Shaping a minibinder against RecR

The target is recombination protein RecR from Aquificota, possibly a single domain of it.

Target sequence: MAHQLKTLPGVGERGAWRMAVYLAGSPPRKARELAKALIAVTEKMSLCPRCHNLAQGDLCWICQDPERDKSRICVVEDVLDLFFIEDTGAYQGLYHVIGGLISPWEGVTPETLKIDDLMGRLKNGVQEVILALPSTLEGEATSQYLARLLKGKVKVTRLGRGLPVGMEPEFTDSITLGEAMKGREEM

Starting binder, 66 residues: QRAEVVVPDPDGDALLAGPRRRRDGRIEALIVRLRLDGTLELIRITAPYRDRRRALRAARRLLAAQ

Folding the sequences together gives this model.
Amino acid sequence: MAHQLKTLPGVGERGAWRMAVYLAGSPPRKARELAKALIAVTEKMSLCPRCHNLAQGDLCWICQDPERDKSRICVVEDVLDLFFIEDTGAYQGLYHVIGGLISPWEGVTPETLKIDDLMGRLKNGVQEVILALPSTLEGEATSQYLARLLKGKVKVTRLGRGLPVGMEPEFTDSITLGEAMKGREEM
Amino acid sequence: QRAEVVVPDPDGDALLAGPRRRRDGRIEALIVRLRLDGTLELIRITAPYRDRRRALRAARRLLAAQ
């Protein structure tokens, strides 16, 4: 158990053993329900065909929500960034998960990212694209590429200057991230 | 670590610099060119410095000499 838990991101040796000991001392039903949930994730979860968020066999809960502001798309690197921005309560539009960042070493080019899908979505009354990518070298390069590609097609903004240097949305507290959404800057 | 966009040409390549921490704790700055087609070309890595500010300042000087 503990050795398998260590394969998860952010789980170290001590944390893995703490979880394993906790479950071993718990009623057997608790461990069985956790096991069922793990299996269900692998069998029932898919990627949203529109935005590439996590979904269950069709559009994700955000793309299905009729109360969402469909005129705005917030572009993120991965699903966790989506979750952290959503948790702020400061954003009511749609998302687009591009699945990575342009990189000088890993052969990651725009063609390997979900950018063509994003471009296709602009035809659906989108008035603003908000870039919520990390402030790292790769994140900035990806932001600059997207801003250039979108120039003249839609208003492009980026998250405001409230984010700490080098911080990704997933490591930023919800108050700071909410302020960055409100203070977003046109590109 | 926040990257810096030093020379964004609206109709051409952009030049960016970003810090990179080495295993020995020293910090260098990567200088890259973002081409119009989205390829990211490594131009140069600065000499390593003890802190991020010095590395980025060195990168700014190299870019300004372009």

All structures here, and every gain, loss or tie, come from computation rather than measurement.

The starting binder lays its strands across a site made of helix and loops. Its Val5, Leu16, Leu30, Val32 and Leu34 cover RecR's helical Leu137, Glu140, Ala141, Gln144 and Tyr145, while its Leu40 and Leu30 reach RecR's loop from Ile102 to Trp105. The backbones of binder Ala3 and Gly12 hydrogen-bond to RecR's Ser135 and Arg148, respectively. Each variant is made from, and compared with, the best design so far, called the reference. Substitutions always refer to the binder.

1. Problem: What does Gly12→Asp/Leu30→Ile do to the starting design?
Solution: Predicted binding is about the same, so the reference stays. Binder Asp12 keeps the backbone hydrogen bond to RecR's Arg148, which needs no particular side chain. On strand 3, Ile30 covers RecR's Trp105 and Leu137 as leucine does.

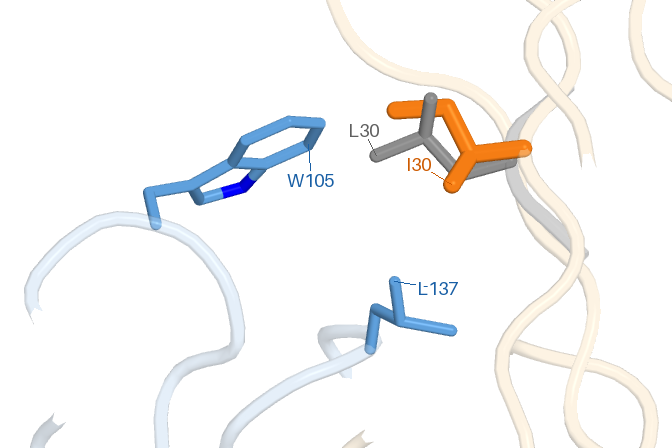
Leu30→Ile beside RecR's Trp105 and Leu137, with the old side chain gray, the new one orange and target residues blue. Only one of the repeated predictions is pictured each time, with dashes for its possible hydrogen bonds; a bond that most other predictions lack is treated as absent in the text.

2. Problem: How does Val5→Pro/Asp11→Glu/Leu16→Ile/Leu42→Phe fare?
Solution: The calculation strongly disfavors it. No reliable placement emerges, so new contacts cannot be read. Binder Val5 normally rests on RecR's Glu140 and Gln144. Proline lacks a backbone NH and may disrupt strand 1, though any of the substitutions could be responsible.

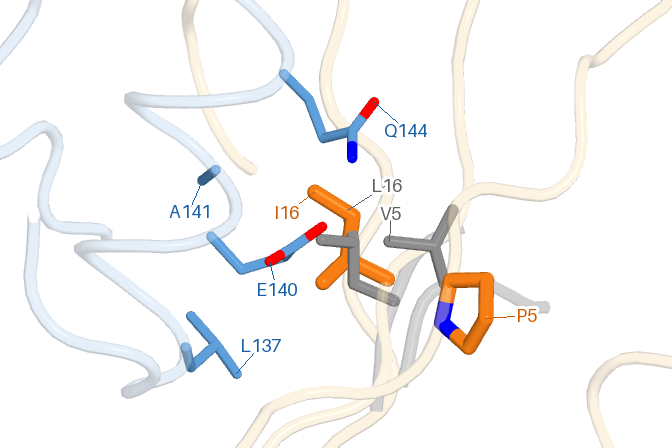
Leu16→Ile and Val5→Pro with RecR's Leu137, Glu140, Ala141 and Gln144.

3. Problem: What follows from Pro10→Glu/Leu16→Ile/Leu30→Gln/Leu40→Val?
Solution: Predicted binding is weaker. Binder Gln30 loses RecR's Leu137, and the shorter Val40 on strand 4 loses RecR's Ser103 and Ala141. Reduced nonpolar coverage may outweigh the new contact of binder Ile16 with Leu137 and a salt bridge from binder Arg20 to RecR's Glu138.

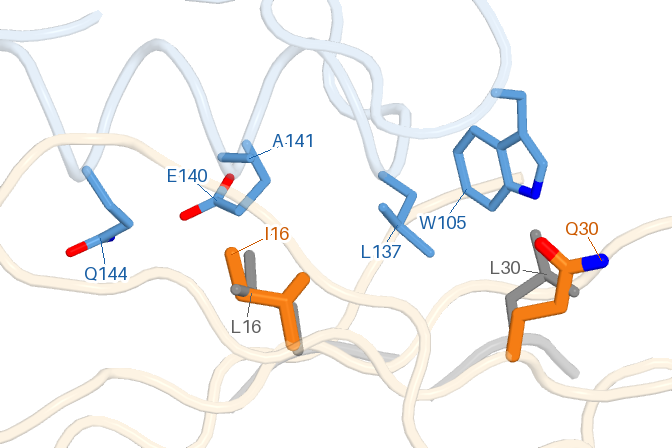
Leu16→Ile and Leu30→Gln with RecR's Trp105, Leu137, Glu140, Ala141 and Gln144.

4. Problem: What is the effect of Arg2→Tyr/Glu4→Pro/Leu30→Val/Val32→Leu?
Solution: This variant is favored by the calculation and becomes the reference. Where binder Glu4 has no lasting contact, Pro4 nestles against RecR's Ser135, Thr136, Leu137 and Glu140. Binder Leu32 adds RecR's Trp105 to its Leu137 contact, while Tyr2 and Val30 keep their predecessors' partners. The binder shifts, losing its Ala3 hydrogen bond and bringing its Val6 onto RecR's Glu140 and Gln144. Broader packing probably helps, but the credit is shared.

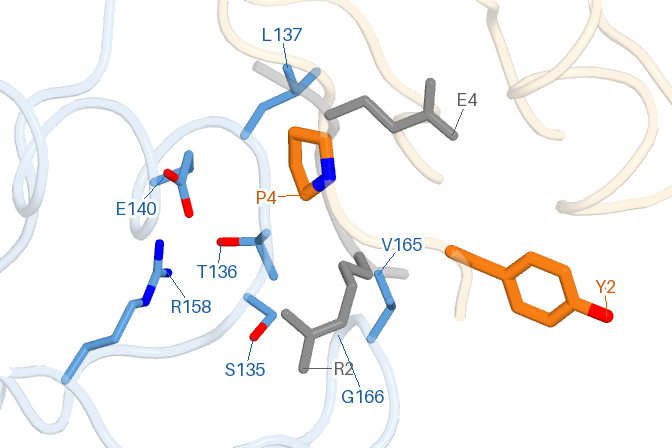
Glu4→Pro and Arg2→Tyr with target residues including Ser135, Thr136, Leu137, Glu140 and Val165.

5. Problem: How does Leu16→Ile/Arg20→Phe compare with the new reference?
Solution: It is disfavored by the calculation. Both strand 2 positions keep their partners, RecR's Glu140 and Ala141 for Ile16 and its Trp105 for Phe20. Binder Tyr2 leaves RecR's Val165, but the contacts offer little further explanation.

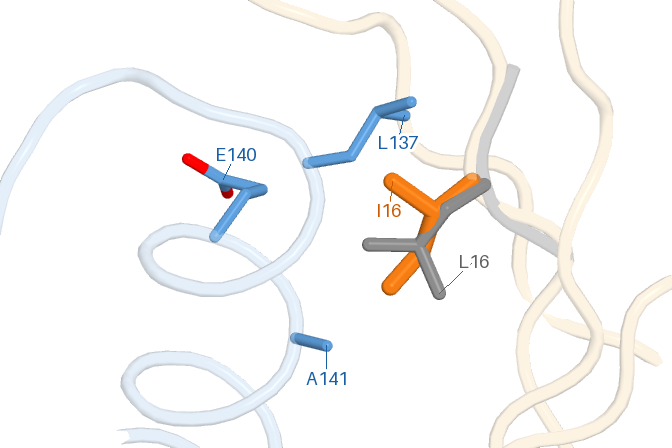
Leu16→Ile with RecR's Leu137, Glu140 and Ala141.

6. Problem: What happens with Ala14→Ile/Gly18→Asp?
Solution: Predicted binding is much weaker. Binder Ile14 gains RecR's Gln144 and Arg148, but Asp18 puts a charge against RecR's nonpolar Leu137, which glycine only grazes. Binder Val30 loses that leucine and Pro4 loses RecR's Ser135, suggesting that the added bulk disturbs the fit.

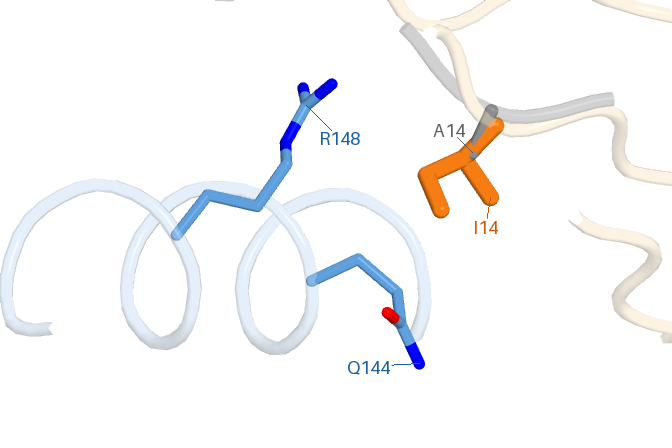
Ala14→Ile with RecR's Gln144 and Arg148, the old binder superimposed on the new pose.

7. Problem: Where does Asp13→Glu/Leu40→Glu lead?
Solution: The calculation disfavors it by a wide margin. Binder position 13 stays marginal to RecR's Arg148. Binder Glu40 loses RecR's Ala141 and sets a carboxylate against its Ile102 and Pro104, probably a costly place to shed water. A new salt bridge from binder Arg23 to RecR's Glu106 does not rescue the variant.

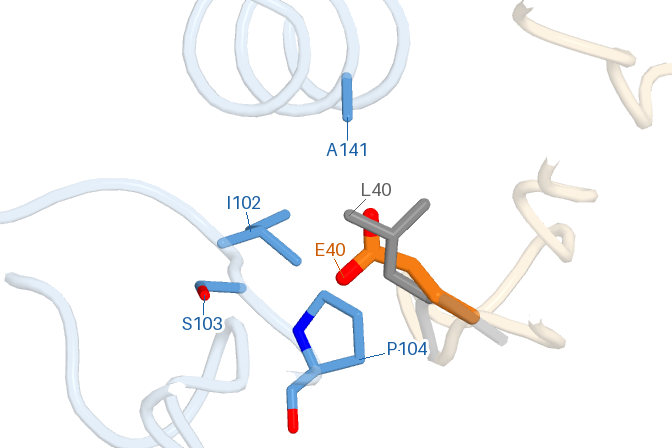
Leu40→Glu with RecR's Ile102, Ser103, Pro104 and Ala141.

8. Problem: What does Pro8→Glu/Ile31→Leu change?
Solution: Predicted binding is stronger, and this variant becomes the reference. Neither position touches the target steadily before or after, and binder Arg52 loses RecR's Val165. Contacts therefore do not explain the gain. Removing a proline from strand 1 might help the binder's own fold.

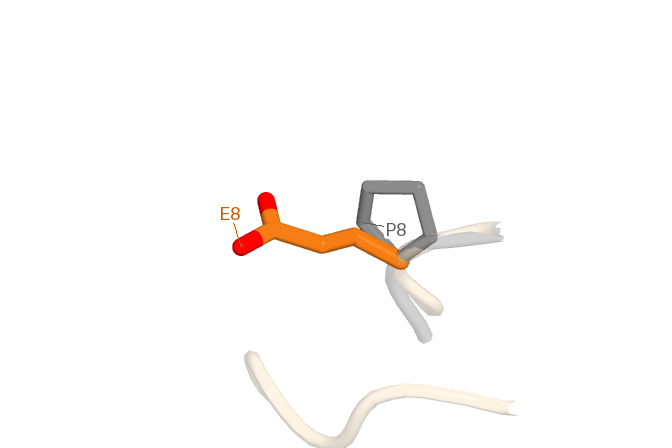
Pro8→Glu, with no target residue near enough to draw.

9. Problem: How does Pro4→Leu/Ala14→Glu/Gly18→Leu/Arg20→Met turn out?
Solution: It is heavily disfavored, and the calculation cannot place the binder with confidence. The variant removes the rigid proline that fits against RecR's Ser135 to Leu137 and adds bulk at binder position 18, beside the same leucine. Either might spoil the fit.

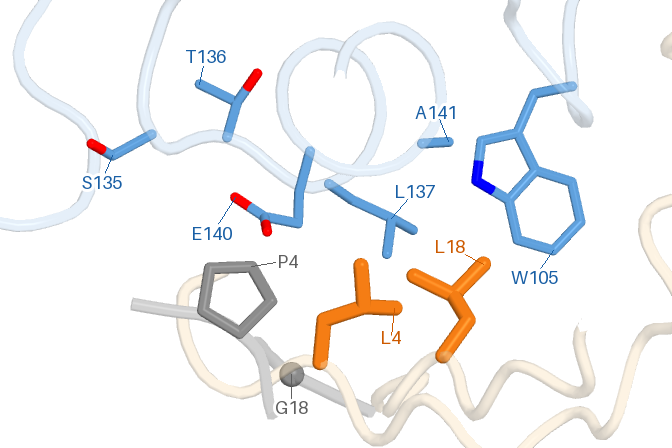
Pro4→Leu and Gly18→Leu with target residues including Trp105, Ser135, Leu137 and Glu140.

10. Problem: What comes of Ala14→Ser/Asp37→Trp?
Solution: The calculation is essentially indifferent, and the reference stays. Binder Ser14 gains a hydrogen bond to RecR's Arg148, perhaps merely replacing one to water. In a binder loop, Trp37 only brushes RecR's Pro110 and Tyr145, as aspartate does.

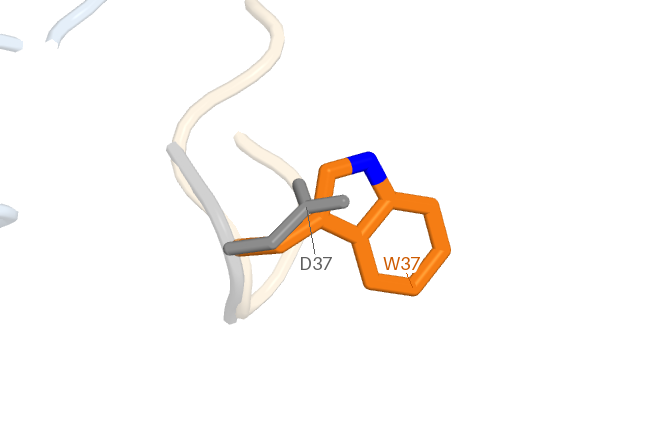
Asp37→Trp, with no target residue within drawing range.

11. Problem: What results from Asp13→Ala/Leu32→Ala/Leu36→Phe/Leu40→Tyr?
Solution: Predicted binding is far weaker. Binder Ala32 reaches neither Trp105 nor Leu137 of RecR, probably leaving a gap. Binder Tyr40 adds RecR's Trp105 and a hydrogen bond to its Ile102 backbone. Binder Phe36 stays on RecR's Arg148, but the Arg35 backbone lets go of that arginine.

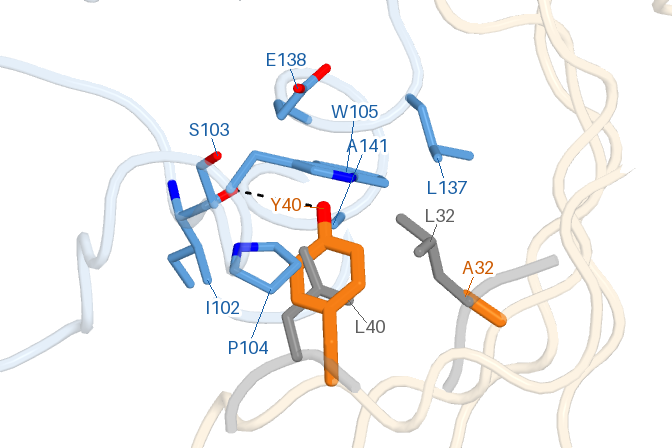
Leu40→Tyr and Leu32→Ala with target residues including Ile102, Pro104, Trp105, Leu137 and Ala141.

12. Problem: How does strand 2 respond to Leu16→Ile/Ala17→Leu/Gly18→Ala/Pro19→Gln?
Solution: The variant is strongly disfavored by the calculation. Binder Ile16 loses RecR's Glu140, and Leu17 and Gln19 make no stable contact. Binder Ala18 meets RecR's Leu137 while Pro4 and Val30 leave it, so the extra methyl may displace better packing.

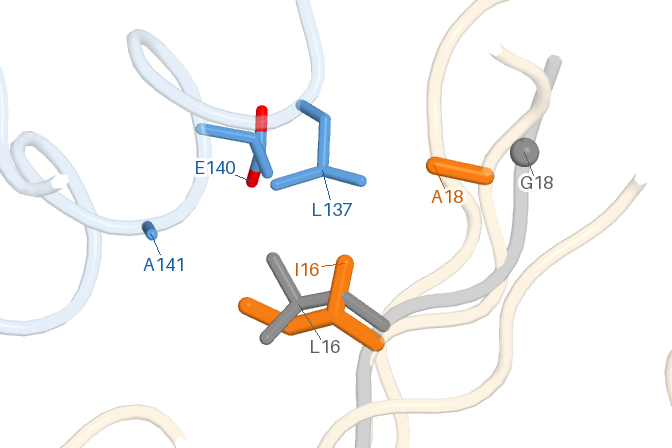
Leu16→Ile and Gly18→Ala with RecR's Leu137, Glu140 and Ala141.

13. Problem: What does Val30→Thr/Gly38→Asn bring?
Solution: Much weaker binding is predicted. Binder Thr30 keeps valine's shape and contacts but brings a hydroxyl to RecR's Trp105 and Leu137. Binder Asn38 hydrogen-bonds to the backbone of RecR's Tyr145 and meets its Arg148, while binder Leu34 loses RecR's Ala141 and Leu36 loses the arginine. Misplaced polarity and crowding are both plausible causes.

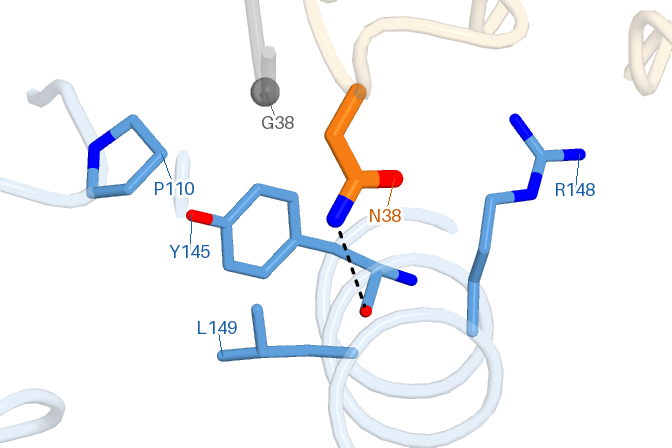
Gly38→Asn with RecR's Pro110, Tyr145, Arg148 and Leu149.

14. Problem: How is Val6→Ala/Ala17→Phe/Arg20→Ser/Val30→Met judged?
Solution: The calculation sharply disfavors it. Binder Ala6 loses RecR's Glu140, and both Ser20 and the unchanged Leu32 lose RecR's Trp105. Binder Met30 keeps valine's partners, and Phe17 hardly meets the target. Uncovering the tryptophan's broad ring probably contributes.

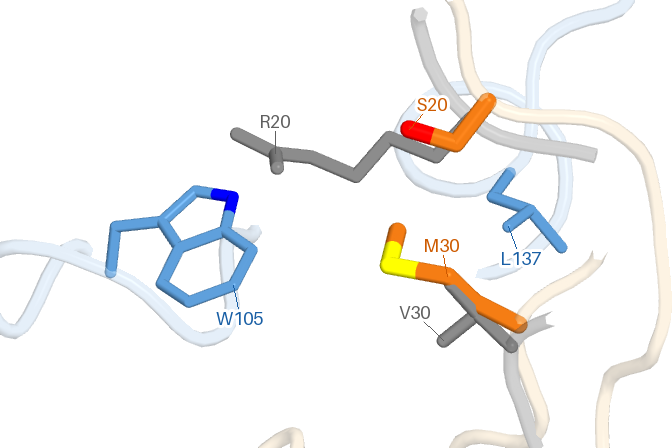
Val30→Met and Arg20→Ser with RecR's Trp105 and Leu137.

15. Problem: What difference does Gln1→Val/Leu36→Tyr make?
Solution: Predicted binding is roughly unchanged, leaving the reference in place. Binder Val1 only skims RecR's Gly162. In its loop, binder Tyr36 lies against RecR's Arg148 as leucine does, suggesting that this edge accepts either side chain.

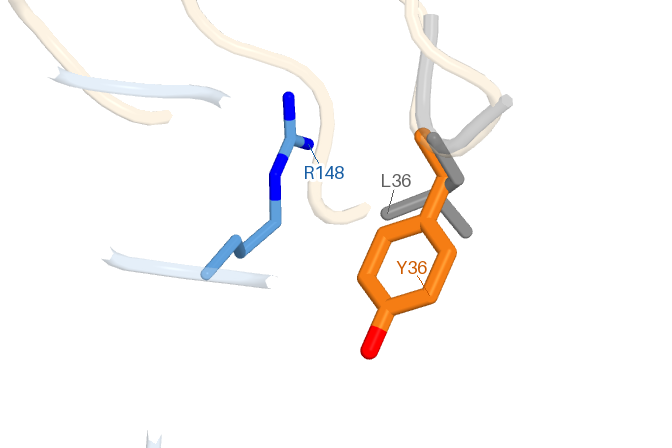
Leu36→Tyr with RecR's Arg148.

16. Problem: What is the outcome of Pro4→Glu/Leu32→Val?
Solution: Predicted binding is weaker. With these starting residues restored, binder position 4 loses its packing and position 32 loses RecR's Trp105. The binder shifts, and its Arg35 backbone releases RecR's Arg148. This supports Pro4 and Leu32 as a pair without separating their contributions.

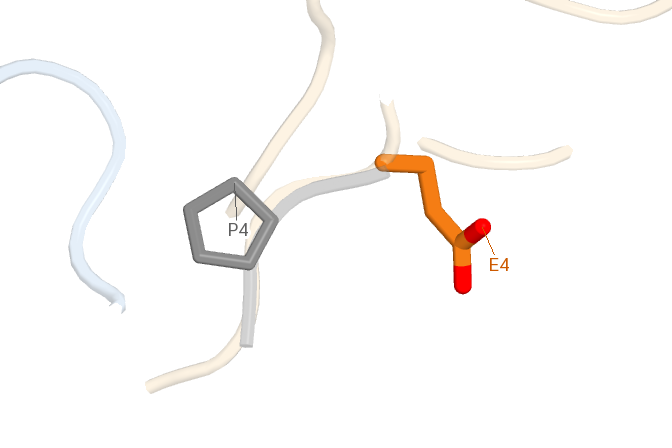
Pro4→Glu with the old binder overlaid on the new pose and no target residue close enough to draw.

17. Problem: How does Gly18→Ala/Arg35→Lys perform?
Solution: The calculation disfavors it. Binder Lys35 keeps the backbone hydrogen bond to RecR's Arg148, but Gly12 loses its own. Binder Ala18 again presses on RecR's Leu137, possibly nudging strand 2, although the lysine cannot be ruled out.

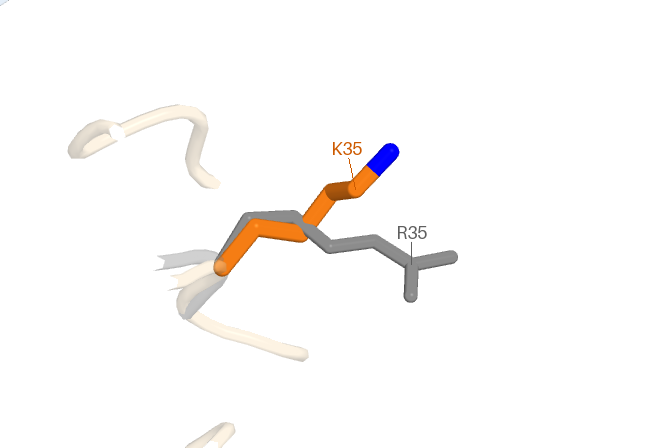
Arg35→Lys, with no target residue close enough to show.

The best design is variant 8, carrying Arg2→Tyr/Glu4→Pro/Pro8→Glu/Leu30→Val/Ile31→Leu/Val32→Leu. Its predicted binding is far stronger than the starting design's, and its interface is modelled with confidence.

Final sequence: QYAPVVVEDPDGDALLAGPRRRRDGRIEAVLLRLRLDGTLELIRITAPYRDRRRALRAARRLLAAQ

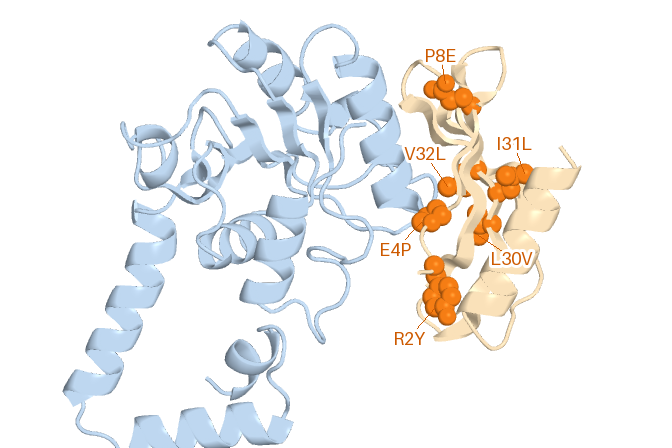
The final complex, with RecR pale blue, the binder pale orange and side chains that differ from the start as orange spheres.

What does RecR want from a binder? The predictions favor close nonpolar packing around its Trp105 and Leu137, supplied by a compact valine at binder position 30 and a longer leucine at 32, with binder Arg20 also on the tryptophan. They favor a rigid proline at position 4 against RecR's Ser135 to Leu137. Binder Val6, Leu16 and Leu34 provide aliphatic cover for RecR's helix from Glu140 to Tyr145, and Leu40 spans RecR's Ile102, Pro104 and Ala141. RecR's Arg148 is held by the backbones of binder positions 12 and 35, with leucine or tyrosine alongside at 36.

The calculations disfavor variants with polar residues at binder position 30, smaller ones at 32, isoleucine at 16, valine, glutamate or tyrosine at 40, or any tested replacement of Gly18 or Gly38. Since substitutions always come in groups, these preferences are inferences. Overall, the predictions favor preserving the snug nonpolar fit over adding hydrogen bonds or salt bridges at its expense.